# Designing an antibody Fv against a PadR regulator

The target is the transcription regulator PadR N-terminal domain-containing protein from Lactobacillales.

Target sequence (its residues carry no prefix): MNNSQLLKGTLEGCVLAILNTKEVYGYELVYLLRQKGFNQVVGGTIYPLLQKLERQGCVTSIKRPSEDGPDRKYYTLTAKGQQQLAQFDKEWQTLTTIVADLLHTNQEEQE

Starting Fv (heavy chain H: and light chain L:, each numbered sequentially): VH: QVQLQQSGTELVMPGASVKMSCKASGYSFKYYEMHWVKQRPGQGLEWIGSIYLLEDGISHNEKFKGKATLTVDESSSTAYMQLSSLTSEDSAVYFCSRYDPDEGFADYWGQGTSVTVSS VL: DIVLTQSPAILSVSPGERVSFSCRASQNIINTVHWYQQRTNESPRLIIKYAKTLASGIPSRFSGSGSGTDFTLSINSVESEDIADYYCQQYYTLPMTFGGGTKLELK

Predicted starting complex, target first:
Amino acid sequence: MNNSQLLKGTLEGCVLAILNTKEVYGYELVYLLRQKGFNQVVGGTIYPLLQKLERQGCVTSIKRPSEDGPDRKYYTLTAKGQQQLAQFDKEWQTLTTIVADLLHTNQEEQE
Amino acid sequence: QVQLQQSGTELVMPGASVKMSCKASGYSFKYYEMHWVKQRPGQGLEWIGSIYLLEDGISHNEKFKGKATLTVDESSSTAYMQLSSLTSEDSAVYFCSRYDPDEGFADYWGQGTSVTVSS
Amino acid sequence: DIVLTQSPAILSVSPGERVSFSCRASQNIINTVHWYQQRTNESPRLIIKYAKTLASGIPSRFSGSGSGTDFTLSINSVESEDIADYYCQQYYTLPMTFGGGTKLELK
Repeated sequence: MNNSQLLKGTLEGCVLAILNTKEVYGYELVYLLRQKGFNQVVGGTIYPLLQKLERQGCVTSIKRPSEDGPDRKYYTLTAKGQQQLAQFDKEWQTLTTIVADLLHTNQEEQE
Repeated sequence: QVQLQQSGTELVMPGASVKMSCKASGYSFKYYEMHWVKQRPGQGLEWIGSIYLLEDGISHNEKFKGKATLTVDESSSTAYMQLSSLTSEDSAVYFCSRYDPDEGFADYWGQGTSVTVSS
Repeated sequence: DIVLTQSPAILSVSPGERVSFSCRASQNIINTVHWYQQRTNESPRLIIKYAKTLASGIPSRFSGSGSGTDFTLSINSVESEDIADYYCQQYYTLPMTFGGGTKLELK
């Protein structure tokens, strides 16, 4: 299935959540997201998002040399990024409660 | 100097299989995605799939699932694509291309392998 | 799948003229569009990445613009070496897709 608007709306929060647990490079984020079920995500999905988050001060990056490969850009979450994650978590809890309530109402009426 | 050297022209019979190669040099092979692209005259460019060793990543265009099989030999820095059950629709030039591992654009391309499926 | 629609199919211009190539995406891809040049019997060559960033070694007469769904490649003064087919490409989501191409030719 293609990326839905629902999945696109949550992707930023999911990226922040991953970065809250460890430092990662761009393709590592793609890999982790695909393992969670974001099967259509690629580097081009994530790179503009990481650039936006860096401009907003929510993440920072450093280049690290590798032993036999290219330098890689590793991303970490800032304090502002942790605040944005906390806000996303709160908003997500509110949204899921609302949607679940509406869906239960539909099931009760159909009986 | 980054180079992608592809194998030579293939003239094949319908129903056969063909395996082509893309030998990479001038960079650390396992750190970059290798992609394959089909170009038929008049139809432009069509993505077939990709392979990336470090994260055990293989992606296929659903249209080519079962048609194209992507493999690599890390020791020789060579990517391979096998096309099976060939038809005239498979007559095309096939390119390999290297993608930046973080930003995801194709910065180097092979010269192409021409496949002609005779009728 | 994201469809990229390039227009027009053919551009005919005189040397020194400004030209623009159009690429429209079937859905919002932010800025994840790349432009490639392909001369006759050659492989594609990256010219613009992420809508407007010039690739290494590409002349400054090339530029890119746009975001969301509408993207433009421009050459501000066409030279004979610019005669080629031009393709836009998205790698915002799988499957990766290309536009149908625009052929640039001299009048």

All structures and effects on binding described here are computed predictions, not laboratory measurements.

## L:Y91F/L:L94M

Q: Consider L:Y91F/L:L94M. Does it raise, lower or preserve predicted binding?

A: It lowers it sharply, leaving no reliable pose. In the starting design, our first baseline, L:Tyr91 rests against Val42, while L:Leu94 touches Gln40 and Val42 and shares a backbone hydrogen bond with Gln40. Phenylalanine removes a hydroxyl, and methionine trades branching for flexibility. Either modest change might disturb a close fit.

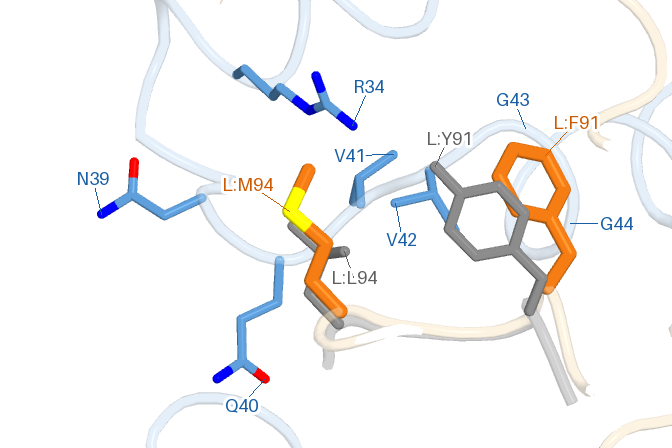
L:Y91F/L:L94M beside Gln40 and Val42, with old side chains gray, new ones orange and target residues blue. Each close-up shows one of several predicted models, with close polar atoms joined by dashes; only those that persist from model to model count as bonds in the text.

## H:E55I/L:Y91L

Q: What is your best estimate: does H:E55I/L:Y91L strengthen, weaken or preserve binding?

A: It greatly weakens it, by this prediction, and no dependable complex emerges. H:Glu55 hydrogen-bonds to Tyr25 and lies against the target's Tyr27 and Tyr31. Isoleucine cannot make that bond, and L:Leu91 lacks the ring that meets Val42. Either loss could matter.

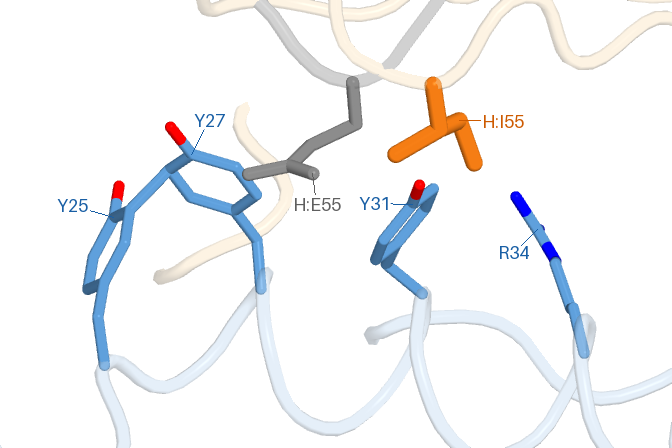
H:E55I beside the target's Tyr25, Tyr27 and Tyr31.

## H:Y31V/L:L94Y

Q: Does H:Y31V/L:L94Y undermine what the baseline already does well?

A: Yes, predicted binding falls steeply, and the pose becomes uncertain. H:Tyr31 spans Asp68, Gly69, Pro70 and Arg72, hydrogen-bonding to Asp68. Valine is probably too short to cover this loop, while L:Tyr94 may crowd Gln40 and Val42.

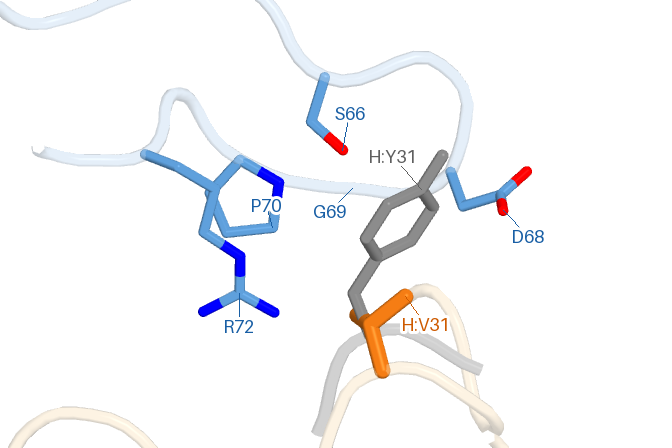
H:Y31V beside Asp68, Gly69, Pro70 and Arg72.

## H:K30E/L:Y50F

Q: True or false: H:K30E/L:Y50F makes the Fv a weaker binder.

A: True, it is predicted to be much weaker, with no trustworthy placement. H:Lys30 only grazes Asp68, but glutamate could repel that acid. L:Tyr50 lies against Tyr47 and Pro48; phenylalanine keeps the ring, so these contacts do not explain a need for the hydroxyl.

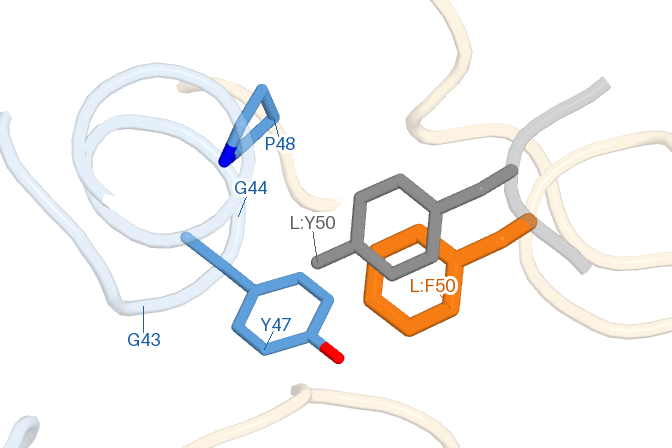
L:Y50F beside Tyr47 and Pro48.

## H:Y32I/H:S59P/H:E103R/L:Y91M

Q: Consider H:Y32I/H:S59P/H:E103R/L:Y91M. Does predicted binding rise, fall or hold?

A: It falls a long way, and the Fv cannot be placed reliably. In the baseline, H:Tyr32 meets Pro70, H:Ser59 brushes Arg34, H:Glu103 meets Tyr47 and L:Tyr91 meets Val42. Losing two rings or constraining the backbone with proline could be responsible, but the effects cannot be separated.

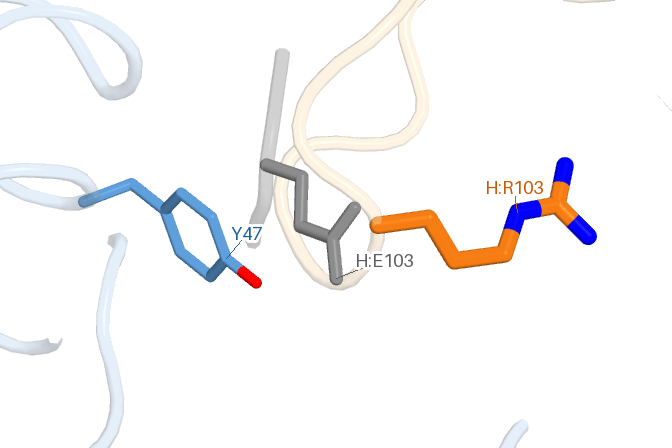
H:E103R beside Tyr47, with the variant laid onto the earlier design's pose.

## H:E55Y/H:P101L

Q: Would you estimate that H:E55Y/H:P101L strengthens, weakens or preserves binding?

A: It strengthens it, by this prediction. H:Tyr55 keeps the hydrogen bond to Tyr25 and now packs against that ring as well as the target's Tyr27 and Tyr31. H:Leu101 presses against Tyr27, which proline only skims, and H:Glu33 gains a hydrogen bond to it. This tyrosine cluster seems to reward fuller aromatic and aliphatic coverage. Both mutations enter the baseline.

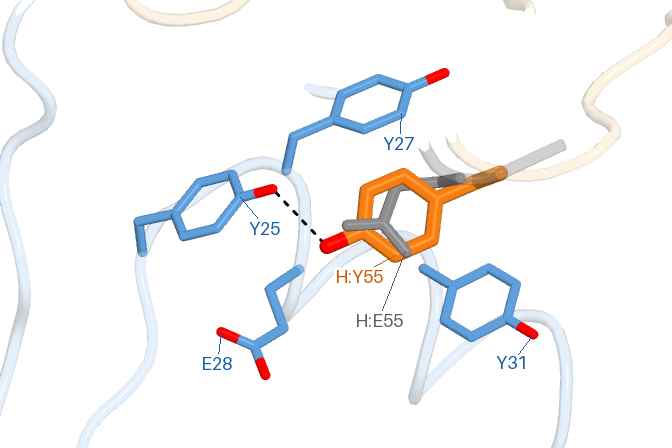
H:E55Y beside the target's Tyr25, Tyr27, Glu28 and Tyr31.

## H:Y99S/L:Y91I

Q: Does H:Y99S/L:Y91I undermine the baseline's strengths?

A: Yes, severely in the prediction, which offers no credible pose. H:Tyr99 has no stable target contact, though it might support its own loop. Isoleucine removes the L:Tyr91 ring from Val42. Every replacement of that tyrosine so far accompanies a lost pose, which suggests it matters, although none is tested alone.

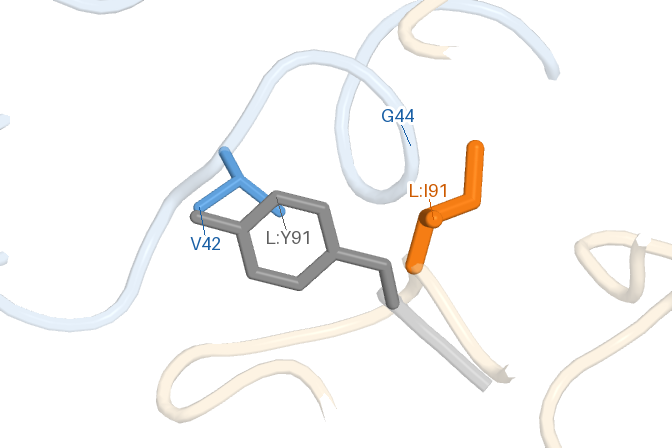
L:Y91I beside Val42 and Gly44.

## H:Y52E/H:G57L

Q: True or false: H:Y52E/H:G57L makes the Fv a weaker binder.

A: False, it is predicted to be stronger. H:Glu52 still lies against Tyr27, as the tyrosine does. H:Leu57 reaches the target's Tyr27 and Tyr31, where glycine makes no lasting contact. Elsewhere, H:Ser28 gains a hydrogen bond to Asp68, and H:Asp102 one to Tyr25. Burying more aromatic surface plausibly helps, though the credit belongs to the pair. This variant becomes the baseline.

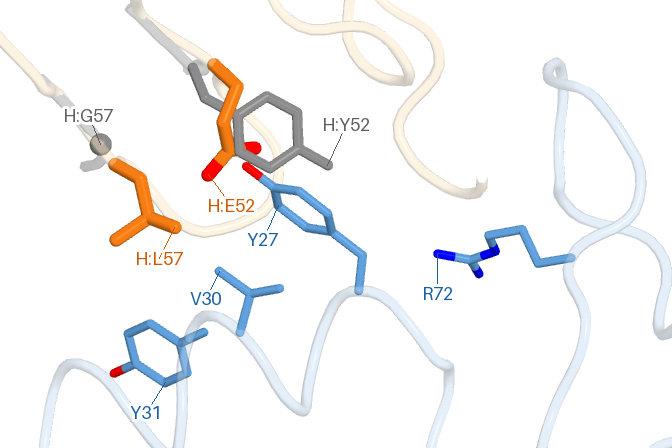
H:Y52E/H:G57L beside the target's Tyr27, Tyr31 and Arg72.

## H:L54E/L:T93I

Q: Consider H:L54E/L:T93I. Does it raise, lower or preserve predicted binding?

A: It roughly preserves it. H:Glu54 exchanges leucine's contact with Tyr25 for a salt bridge to Arg72. L:Ile93 rests against Gln40 in place of threonine's hydrogen bond to its backbone, and H:Ser28 loses its bond to Asp68. Gains and losses may cancel. The baseline stays.

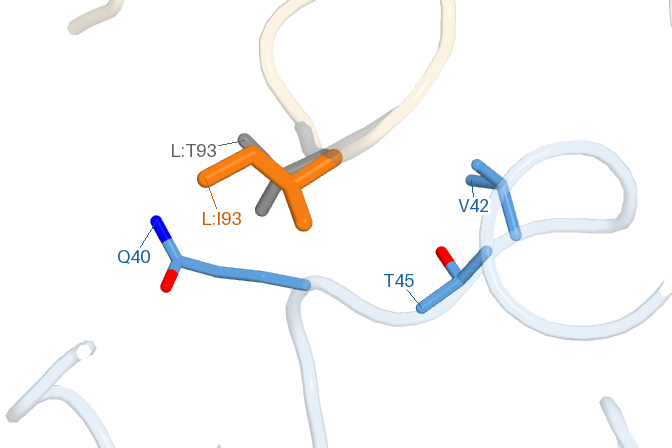
L:T93I beside Gln40, Val42 and Thr45.

## H:Y31L/L:L94K

Q: What is your best estimate for H:Y31L/L:L94K: stronger, weaker or unchanged binding?

A: Much weaker, by this prediction. H:Leu31 scarcely reaches the surface from Ser66 to Arg72 that tyrosine covers, and cannot hydrogen-bond to Asp68. L:Lys94 keeps touching Val42 but loses the Gln40 bonds and brings positive charge near Arg34. New contacts, including a salt bridge from H:Glu52 to Arg34, apparently cannot compensate.

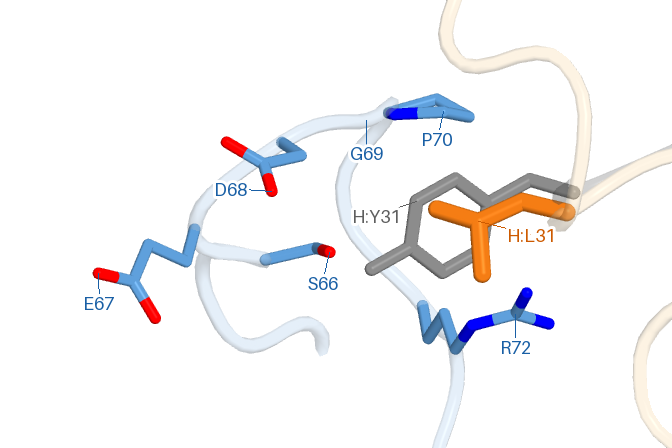
H:Y31L beside Ser66, Asp68, Pro70 and Arg72.

## L:Y92W/L:L94W

Q: Does L:Y92W/L:L94W undermine what the baseline does well?

A: Yes, predicted binding drops markedly. L:Trp92 retains the contacts with Thr45. L:Trp94 keeps one hydrogen bond to Gln40 but loses another, along with leucine's contact with Val42. The H:Ser28 bond to Asp68 and H:Glu33 packing against Tyr27 also disappear. The larger rings may shift how the Fv sits.

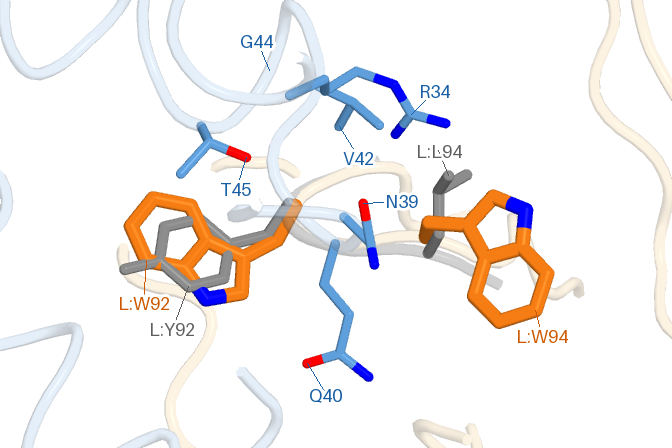
L:Y92W/L:L94W beside Gln40, Val42 and Thr45.

## H:Y32H/L:N28Q/L:Y50F/L:Y92H

Q: True or false: H:Y32H/L:N28Q/L:Y50F/L:Y92H weakens binding.

A: True, it is computed to be far weaker. H:His32 loses hold of Pro70, L:Gln28 gives up a faint touch on Lys8, and L:Phe50 keeps Tyr47 but loses Pro48. L:His92 retains its backbone bond to Thr45 without the packing. Hydrogen bonds to Asp68 and Gln40 also go, so several small losses probably add up.

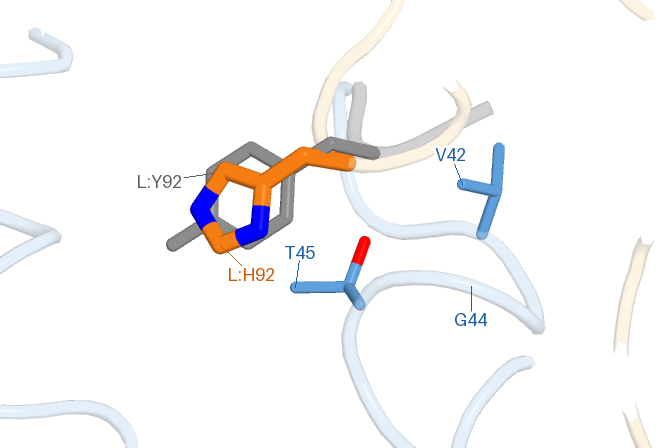
L:Y92H beside Val42, Gly44 and Thr45.

## H:L101V/H:E103W

Q: Consider H:L101V/H:E103W. Does predicted binding rise, fall or hold?

A: It falls sharply. H:Val101 still meets Tyr27, and H:Trp103 still meets Tyr47. H:Ser28 releases Asp68 and H:Asp102 loses its bond to Tyr25, but other hydrogen bonds form to Tyr25 and Tyr27. The contacts do not readily explain so large a drop.

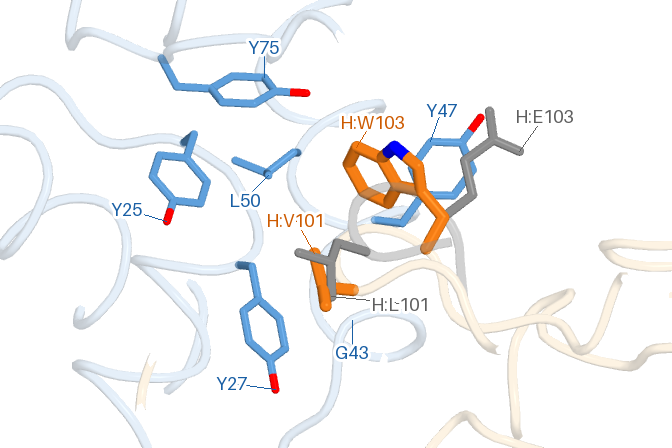
H:L101V/H:E103W beside Tyr25, Tyr27 and Tyr47.

## H:L101F/L:L94A

Q: Would you estimate that H:L101F/L:L94A strengthens, weakens or preserves binding?

A: It weakens it greatly, by this prediction. H:Phe101 extends beyond Tyr27 to Gly26, Gly43, Ile46, Tyr47 and Leu50, while L:Ala94 loses the Gln40 bonds and hardly reaches Val42. Heavy-chain contacts with Asp68, Pro70 and Tyr25 also suffer. Alanine may be too small, or phenylalanine may displace its neighbours: more contact at one position need not improve the whole.

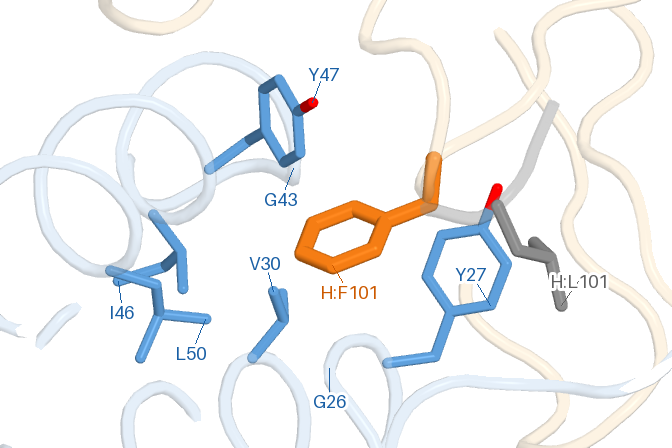
H:L101F beside Tyr27, Ile46, Tyr47 and Leu50.

## H:E103K/L:I30V/L:N31S/L:T93I

Q: Does H:E103K/L:I30V/L:N31S/L:T93I undermine the baseline's strengths?

A: No, it builds on them, improving predicted binding. H:Lys103 lies against Tyr47 as glutamate does, and its positive charge might suit the ring. L:Val30 brushes Pro48 as L:Ser31 lets go of it. L:Ile93 again trades a hydrogen bond for packing against Gln40. Some packing at the target's Tyr27 and Tyr31 is lost, so the source of the gain is unclear. All four mutations join the baseline.

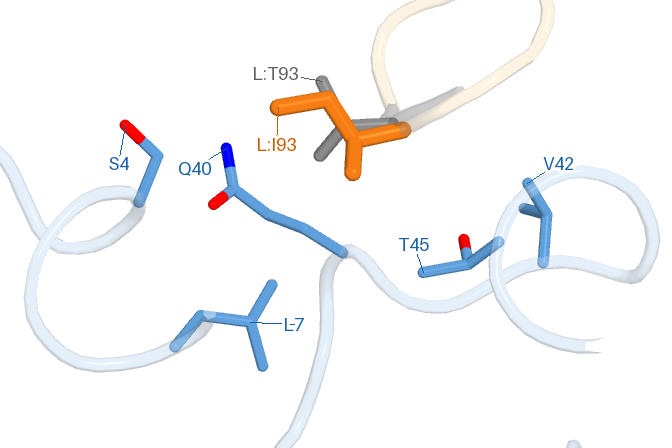
L:T93I beside Leu7, Gln40 and Val42.

## H:F29I/H:L54E

Q: True or false: H:F29I/H:L54E makes the Fv a weaker binder.

A: False; predicted binding barely shifts. Neither H:Phe29 nor H:Ile29 steadily contacts the target. H:Glu54 replaces leucine's glancing contacts with a hydrogen bond to Tyr25 and a salt bridge to Arg72, while H:Asp102 leaves Tyr25 for the Tyr27 backbone. The cost of stripping water from these charges may offset the new bonds. The baseline stays.

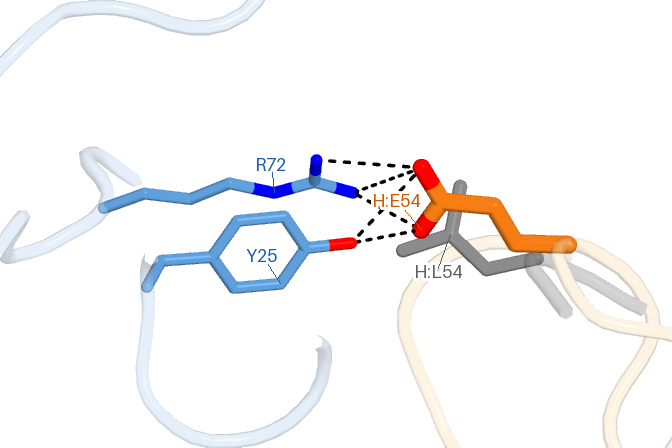
H:L54E beside Tyr25 and Arg72.

## The final design and what the target wants

The best design carries H:Y52E/H:E55Y/H:G57L/H:P101L/H:E103K and L:I30V/L:N31S/L:T93I, and is predicted to bind far better than the start, with a confidently modelled interface.

Final sequences: VH: QVQLQQSGTELVMPGASVKMSCKASGYSFKYYEMHWVKQRPGQGLEWIGSIELLYDLISHNEKFKGKATLTVDESSSTAYMQLSSLTSEDSAVYFCSRYDLDKGFADYWGQGTSVTVSS VL: DIVLTQSPAILSVSPGERVSFSCRASQNIVSTVHWYQQRTNESPRLIIKYAKTLASGIPSRFSGSGSGTDFTLSINSVESEDIADYYCQQYYILPMTFGGGTKLELK

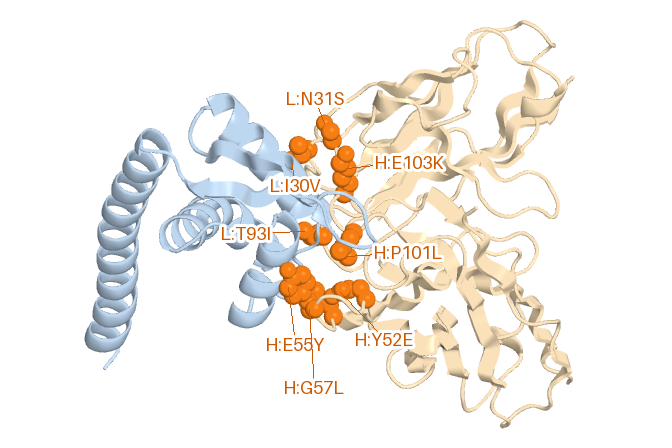
The whole final complex, with the target pale blue, the Fv pale orange and mutated side chains as orange spheres.

The predictions favor covering the target's Tyr25, Tyr27 and Tyr31 with an aromatic H:Tyr55, joined at Tyr27 by the medium-sized aliphatic H:Leu57 and H:Leu101. H:Glu33 and H:Asp102 supply hydrogen bonds around that packing. They also favor keeping the Fv's tyrosines elsewhere: H:Tyr31 and H:Tyr32 on the Pro70 loop, L:Tyr50 against Tyr47 and Pro48, L:Tyr91 at Val42 and L:Tyr92 at Thr45. L:Leu94 appears well sized to touch Val42 while its backbone bonds to Gln40.

Because mutations always come in groups, these preferences are inferences. With that caution, the predictions argue against replacing those tyrosines, even conservatively, or making L:Leu94 smaller, bulkier, more flexible or charged. An added salt bridge to Arg72 brings no evident gain. What they favor most is fuller packing on the tyrosine cluster with the light chain's hold from Gln40 to Pro48 left intact.